The target is an HTH asnC-type domain-containing protein from Nanoarchaeota.

Target sequence: MVRKPEIDNIDERILNLLRDNSRSSYTEIGKMLNLSEGAIRKRVRKMIEEGVIKKFTVVIDYKKVGKVESLTGINVSPEGLLKVIEEIKKIDKIDKIYITSGDHTLIVDIVANSFEELDEIHKKIESIDGVINVYPAPILEIIR

Starting binder: MSDRERRLRQAEQLAEQLFDAAEASDDEDAVVIVERDDGSEVEVPVSDEEDLETGFAVVERLLLELGIDAEAFLRRRARERQ

This is the structural model for those sequences.
Amino acid sequence: MVRKPEIDNIDERILNLLRDNSRSSYTEIGKMLNLSEGAIRKRVRKMIEEGVIKKFTVVIDYKKVGKVESLTGINVSPEGLLKVIEEIKKIDKIDKIYITSGDHTLIVDIVANSFEELDEIHKKIESIDGVINVYPAPILEIIR
Amino acid sequence: MSDRERRLRQAEQLAEQLFDAAEASDDEDAVVIVERDDGSEVEVPVSDEEDLETGFAVVERLLLELGIDAEAFLRRRARERQ
């Protein structure tokens, strides 16, 4: 069984501050929480090491830079799921992979240079043994 | 064997192999064997903690489809291995 990381109240406040503005310095966060910069740095390092913080990134409106982004649903057979995930990891244009409990088995974030390339990626995913259906969902607008 | 029984067996076999991989030393390469519907077998490498987390998330998803409490299931299996 995978061990659950321990997160205290201070860690939660750090996460909330970083979620609101990930460019906040550890000194600024320390001032807000009445802790030293070193104390904040140590806690952030631990959360990265334990996988609580998966990565630091930016949210990009890809349409404004001439690209297409899709939050594509994928339905996968139960016995094929582990192998399908391994194969999907090999696709360079897939930025994020989520295992979900909803209408789809997986939701993946695909960033393509065009709708034609997006369609090619969707067809590649559909061809993976174990994939039942692919449900494209190009992002029309990021509201928040 | 019913479809439900087959799927439960698949989840159990995957969980057992993942527990074995988690107990393996860092110097050992681990693989998980997944049986396809046609009876053939596929090897999936489990080389680090991320792979283990992914594998257990897959078990969770399989058990969810069967209406089984994954946390209770995995906790019981882990206890039985001690």

All structures and outcomes here are computed predictions, not laboratory measurements.

## Trial 1

Q: The binder takes valine in place of Phe19, leucine in place of Phe56 and valine in place of Arg61. Phe19 has no steady contact, Phe56 touches target Val2, and Arg61 lies against target Leu81, Ile99 and Thr105, hydrogen-bonding to Thr100's backbone. Does predicted binding improve on the template, the best design so far?

A: No, it is far worse, with no reliable pose. Valine lacks arginine's reach and hydrogen bonding, but the other edits may contribute.

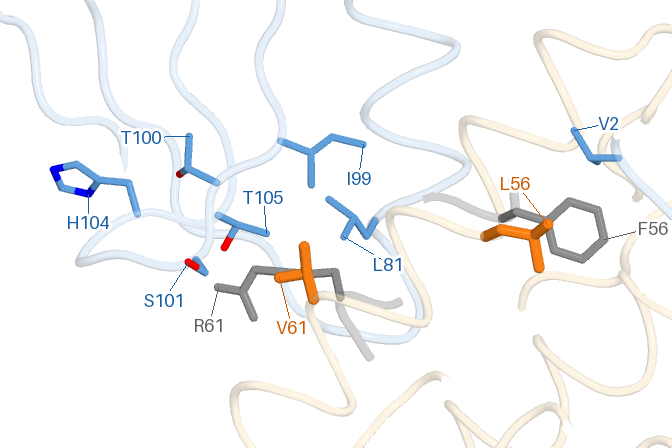
Valine in place of Arg61 and leucine in place of Phe56 near target Val2, Ile99 and Thr100, with old side chains gray, new ones orange and target residues blue. Only one of the repeated predictions is pictured each time, with dashes for its possible hydrogen bonds; the text goes by what most predictions agree on, which may be fewer bonds.

## Trial 2

Q: Binder Arg7 touches target Pro78 and forms a salt bridge with Glu79. With methionine in its place, how does predicted binding compare?

A: It is comparable, and the template stays. Methionine keeps only the Pro78 contact, so the bridge seems dispensable.

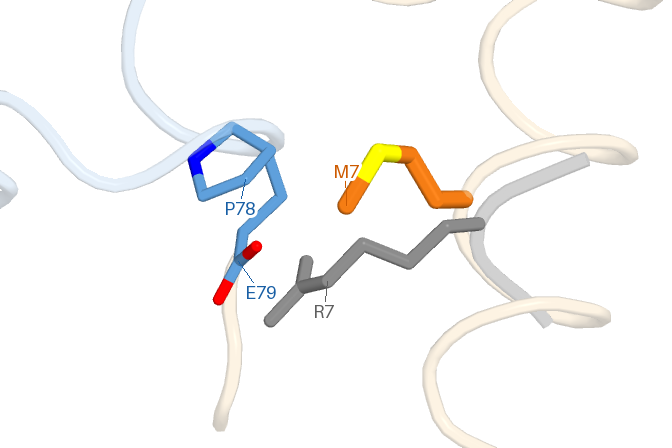
Methionine in place of Arg7, beside target Pro78 and Glu79.

## Trial 3

Q: Does glutamate in place of binder Arg61, which reaches target Ile99, Thr100 and Thr105, weaken predicted binding?

A: Yes, and no dependable pose emerges. Glutamate is shorter and cannot donate a hydrogen bond to the target's backbone, which probably matters here.

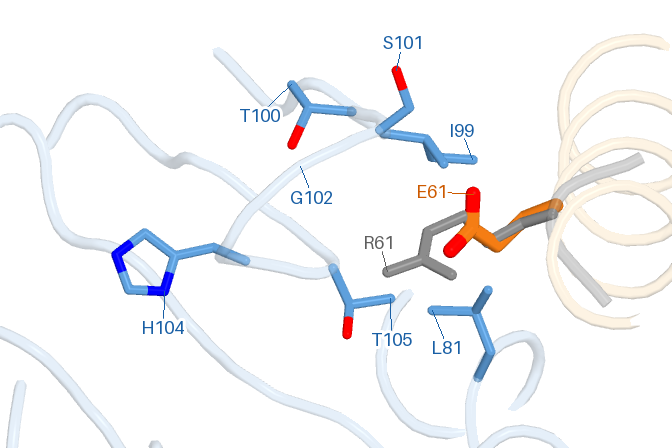
Glutamate in place of Arg61, near target Ile99, Thr100 and Thr105.

## Trial 4

Q: Binder Gln10, in the first helix, only grazes target Glu79. Is a variant with leucine in its place predicted to bind more poorly?

A: No, it binds better in the prediction and becomes the template. Leucine rests against Pro78 and Glu79, likely offering the proline ring a better nonpolar partner. Binder Val32 and Val34 also meet target Leu82 and Glu79, respectively, although Arg7's salt bridge disappears.

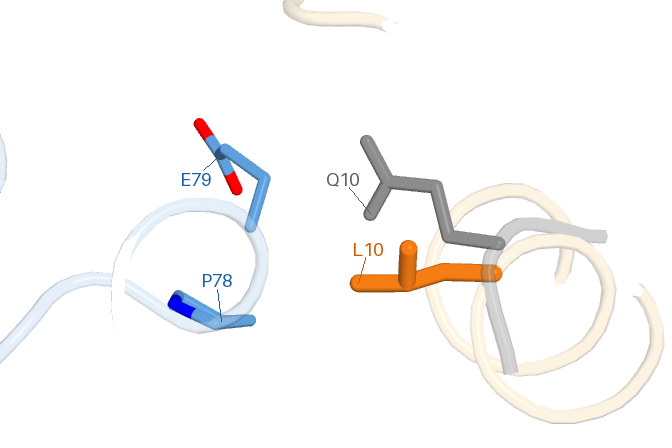
Leucine in place of Gln10, beside target Pro78 and Glu79.

## Trial 5

Q: Next come lysine in place of Leu10, lysine in place of Glu35 and aspartate in place of Glu43. Leu10 covers target Pro78 and Glu79, Glu35 skims Glu79, and Glu43 skims Lys83 and Glu86. Does the variant retain, exceed or fall short of the template's predicted binding?

A: It falls short. Lys10 hardly reaches Glu79 and leaves Pro78, while the other two remain marginal. Losing leucine's packing is a plausible cause, though not isolated.

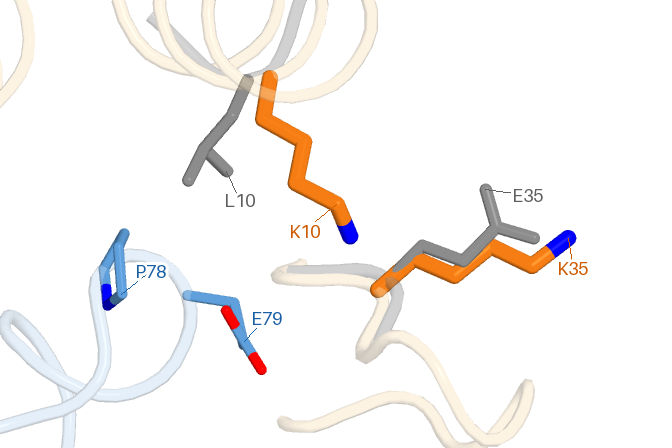
Lysines in place of Leu10 and Glu35, near target Pro78 and Glu79.

## Trial 6

Q: The binder's loop residue Asp37 sits near target Glu79, which is also negative. Does arginine in its place improve predicted binding?

A: Yes, and the edit joins the template. Arginine lies against Glu79, probably relieving repulsion and supplying a complementary charge.

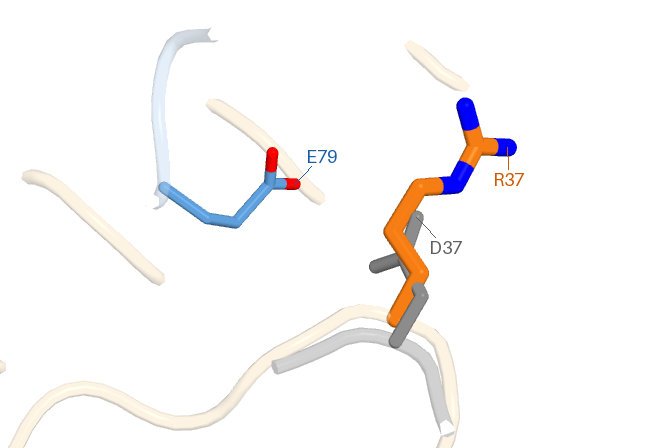
Arginine in place of Asp37, beside target Glu79.

## Trial 7

Q: Binder Glu35, on the first strand, just brushes target Glu79. With arginine in its place, how does predicted binding compare?

A: It is much the same, so the edit is dropped. Arg35 is equally peripheral, perhaps too distant for its charge to help, and Arg37 loses its packing against Glu79.

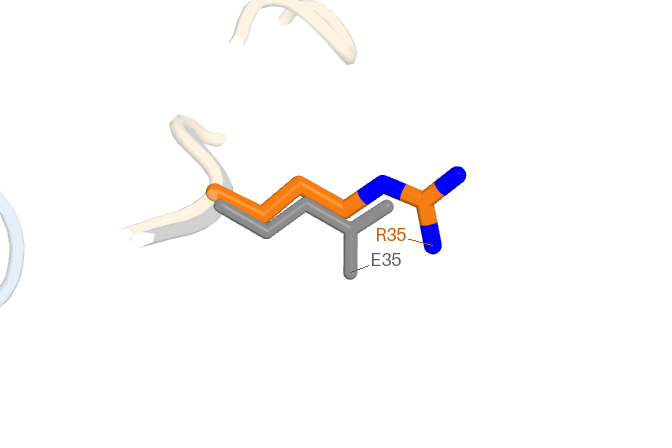
Arginine in place of Glu35, with no target residue near enough to draw.

## Trial 8

Q: The binder takes methionine in place of Phe19, tryptophan in place of Glu49 and tyrosine in place of Arg61. Phe19 now touches target Met1, Glu49 grazes Arg3, and Arg61 hydrogen-bonds to the backbone of Thr100 and His104. Is the binder predicted to be less effective?

A: Yes, far less. Tyr61 packs against Leu81, Ile99 and Thr105 without those hydrogen bonds, while Met19 and Trp49 scarcely touch the target. Packing alone may not replace arginine, though the edits cannot be separated.

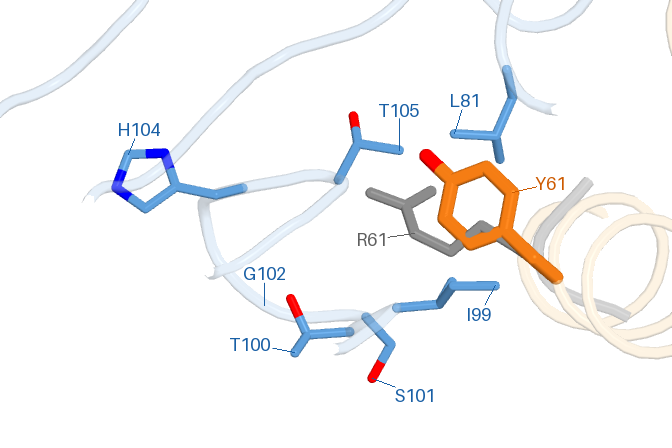
Tyrosine in place of Arg61, near target Ile99, Thr100 and His104.

## Trial 9

Q: This trial puts tryptophan in place of Arg6, phenylalanine in place of Leu10 and isoleucine in place of Arg37. All three old residues contact target Glu79, Arg6 through a salt bridge, and Leu10 also meets Pro78. Is predicted binding poorer?

A: Yes, much poorer, with no trustworthy pose. Removing positive charge near Glu79 and adding bulky rings could each contribute.

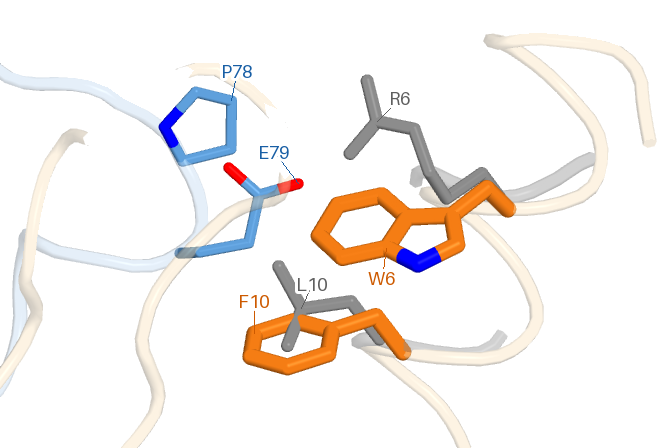
Phenylalanine in place of Leu10 and tryptophan in place of Arg6, overlaid on the template's pose near target Pro78 and Glu79.

## Trial 10

Q: The binder takes threonine in place of Arg7, arginine in place of Ser47 and alanine in place of Arg75. Arg7 touches target Pro78, Arg75 touches Met1, and the loop residue Ser47 has no steady contact. Is predicted binding retained, exceeded or reduced?

A: It is exceeded, and all three edits enter the template. Arg47 forms a salt bridge with target Glu86, despite nearby Lys89. Thr7 only skims Pro78, Ala75 loses contact, and binder Arg6 and Glu50 lose their bridges. The new pairing may explain the gain, but it is not tested alone.

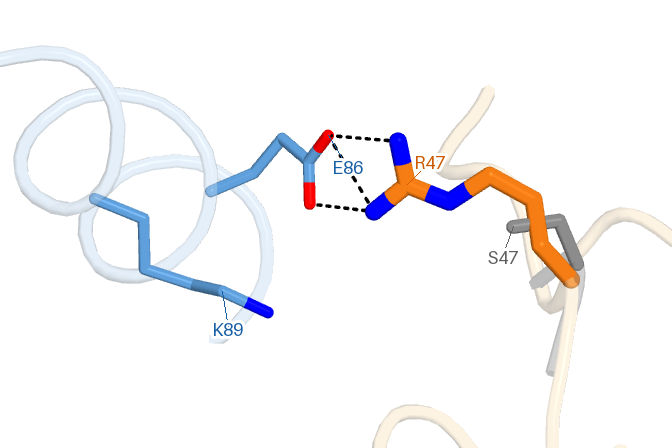
Arginine in place of Ser47, beside target Glu86 and Lys89.

## Trial 11

Q: Binder Ala22, in the first helix, has no lasting target contact. Does glutamate in its place raise predicted binding?

A: No, it stays about the same, and the template stands. Glutamate grazes target Arg3, apparently too lightly to help.

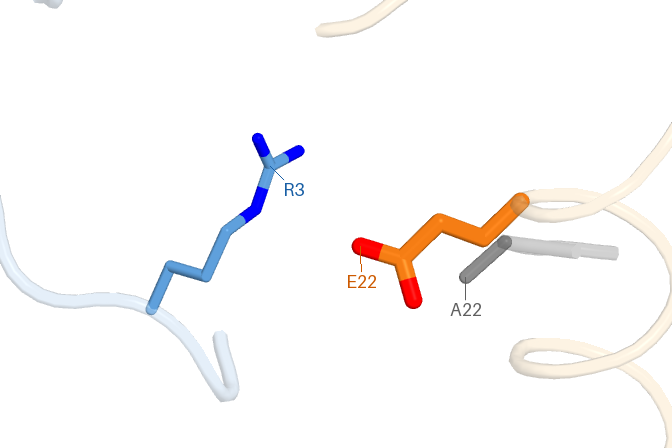
Glutamate in place of Ala22, near target Arg3.

## Trial 12

Q: Binder Leu10 rests on target Pro78 and Glu79. With methionine in its place, how does predicted binding compare?

A: It is worse. Methionine touches the same residues, but binder Val32 leaves target Leu82 and Phe56 leaves Met1. Leucine's branched, less flexible shape may seat the binder better.

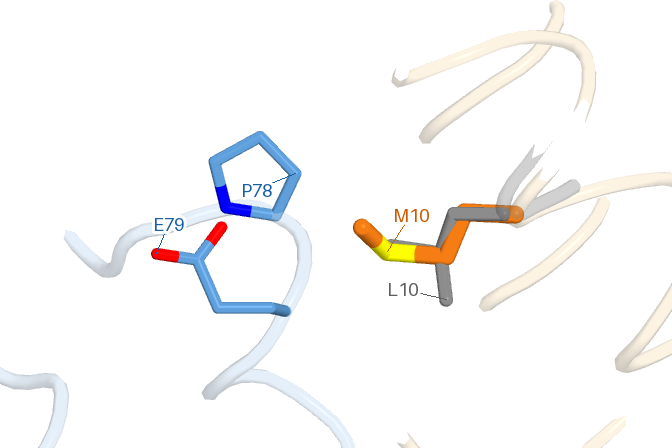
Methionine in place of Leu10, beside target Pro78 and Glu79.

## Trial 13

Q: Binder Glu50, in the second helix, now only brushes target Lys89. Does aspartate in its place weaken predicted binding?

A: No, it is about equal, and the template is unchanged. The shorter acid loses a contact that was probably worth little.

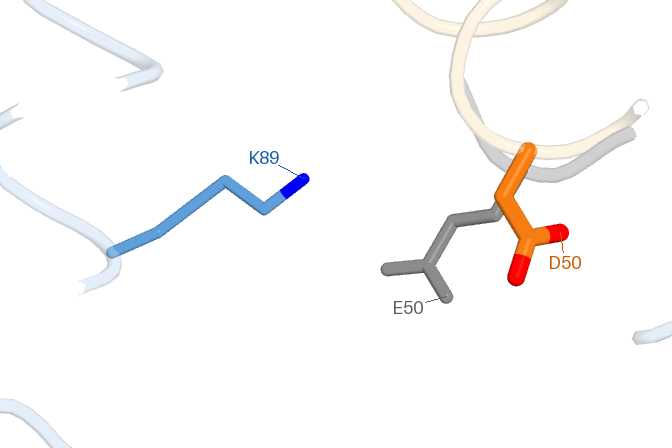
Aspartate in place of Glu50, near target Lys89.

## Trial 14

Q: Here the binder takes histidine in place of Val34, asparagine in place of Arg36 and phenylalanine in place of Glu60. Val34 touches target Glu79, Arg36 bridges to Asp129, and Glu60 has no steady contact. Is this a poorer binder in the prediction?

A: Yes. His34 adds a hydrogen bond to Glu79's backbone, but Asn36 loses the Asp129 bridge and Phe60 stays clear of the target. The lost bridge is a possible cause, unproven in this combination.

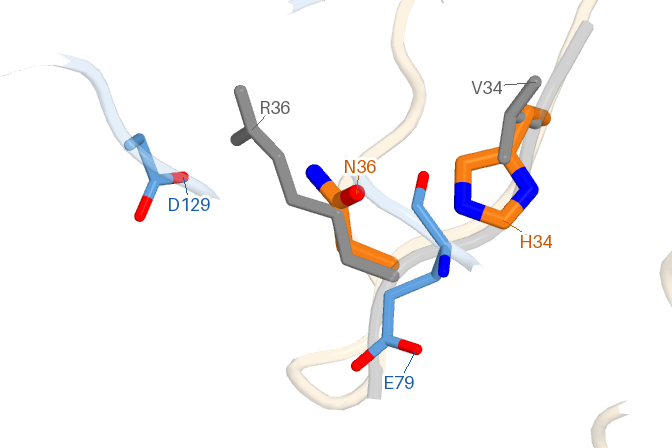
Histidine in place of Val34 and asparagine in place of Arg36, near target Glu79 and Asp129.

## Trial 15

Q: The edits are tyrosine in place of Val32, tryptophan in place of Thr54 and lysine in place of Val58. These binder residues touch target Leu82, Ile85, and both Leu81 and Leu82, respectively. Does predicted binding hold, rise or fall?

A: It falls sharply, leaving no credible pose. Large rings may crowd this nonpolar helix face, and lysine may bury a charge against it.

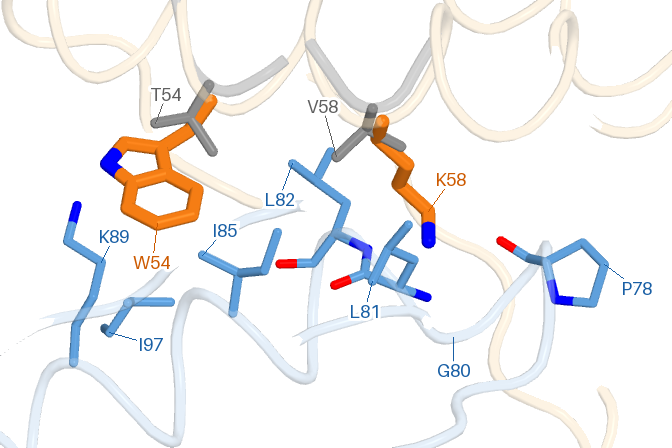
Tryptophan in place of Thr54 and lysine in place of Val58, overlaid on the template's pose near target Leu81, Leu82 and Ile85.

## Trial 16

Q: Binder Glu80, in the third helix, makes no steady target contact. Does alanine in its place improve predicted binding?

A: No, it is about the same, and the edit is not kept. Alanine also lies outside the interface.

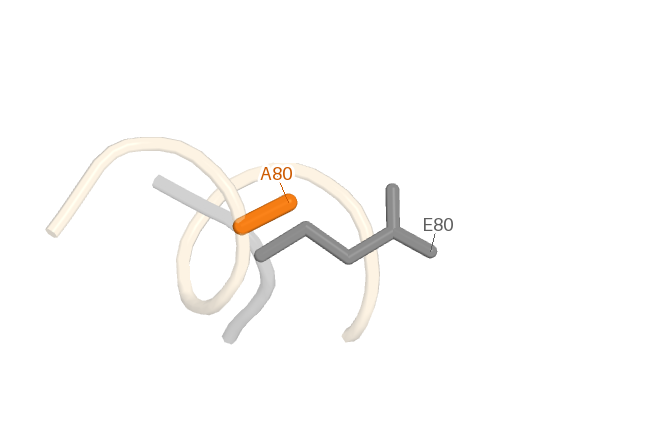
Alanine in place of Glu80, with no target residue close enough to show.

## Trial 17

Q: The binder takes asparagine in place of Val34, glutamate in place of Arg37 and methionine in place of Val58. Val34 touches target Glu79, Arg37 now forms a salt bridge with it, and Val58 meets Leu81 and Leu82. How does predicted binding compare?

A: It is far worse, and the pose is uncertain. Glu37 presumably restores the repulsion suspected with aspartate, though replacing either valine could also hurt.

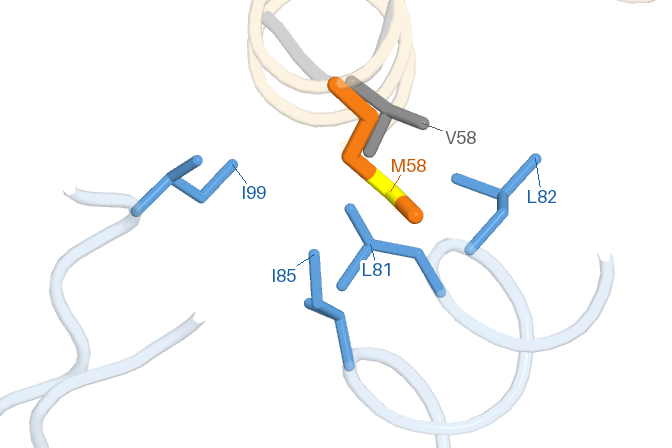
Methionine in place of Val58, overlaid on the template's pose near target Leu81, Leu82 and Ile85.

## Trial 18

Q: Binder Ala11, in the first helix, has no steady target contact. Does isoleucine in its place reduce predicted binding?

A: No, it is about equal, and the template stays. Isoleucine finds no target partner either.

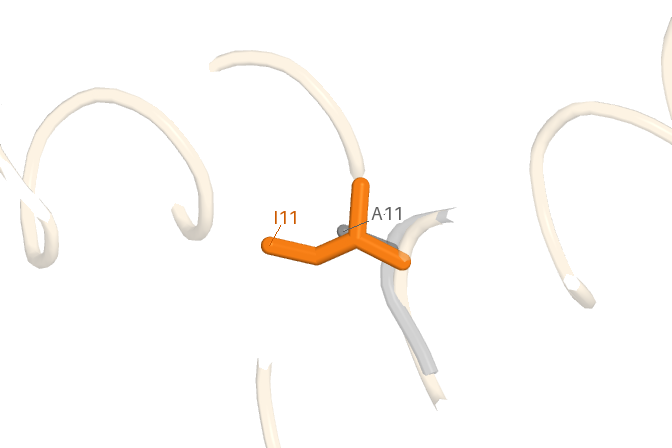
Isoleucine in place of Ala11, with no target residue within drawing range.

## What the predictions favor

The best design comes from trial 10 and is predicted to bind far better than the start. It carries Thr7, Leu10, Arg37, Arg47 and Ala75.

Final binder: MSDRERTLRLAEQLAEQLFDAAEASDDEDAVVIVERRDGSEVEVPVRDEEDLETGFAVVERLLLELGIDAEAFLARRARERQ

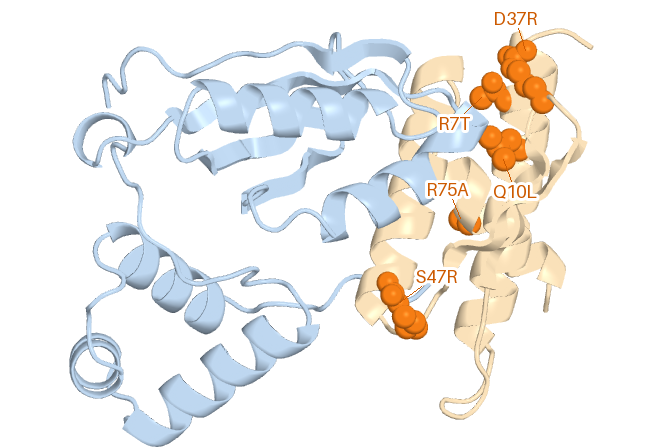
The final complex, with the target pale blue, the binder pale orange and side chains changed from the start as orange spheres.

The predictions favor compact side chains against the target's helix: binder Leu10 on Pro78, and Val32, Thr54 and Val58 across Leu81, Leu82 and Ile85. They favor binder Arg61 reaching Ile99, Thr105 and the backbone of Thr100. Arginines also face the target's acids: Arg37 at Glu79 and, less certainly, Arg47 at Glu86 and Arg36 at Asp129.

They argue against acids at binder positions 37 and 61, methionine at 10 and, on evidence from combined edits, bulky or charged residues against the nonpolar patch. Single edits at the fringe of the interface or beyond it, at positions 11, 22, 35, 50 and 80, make little predicted difference.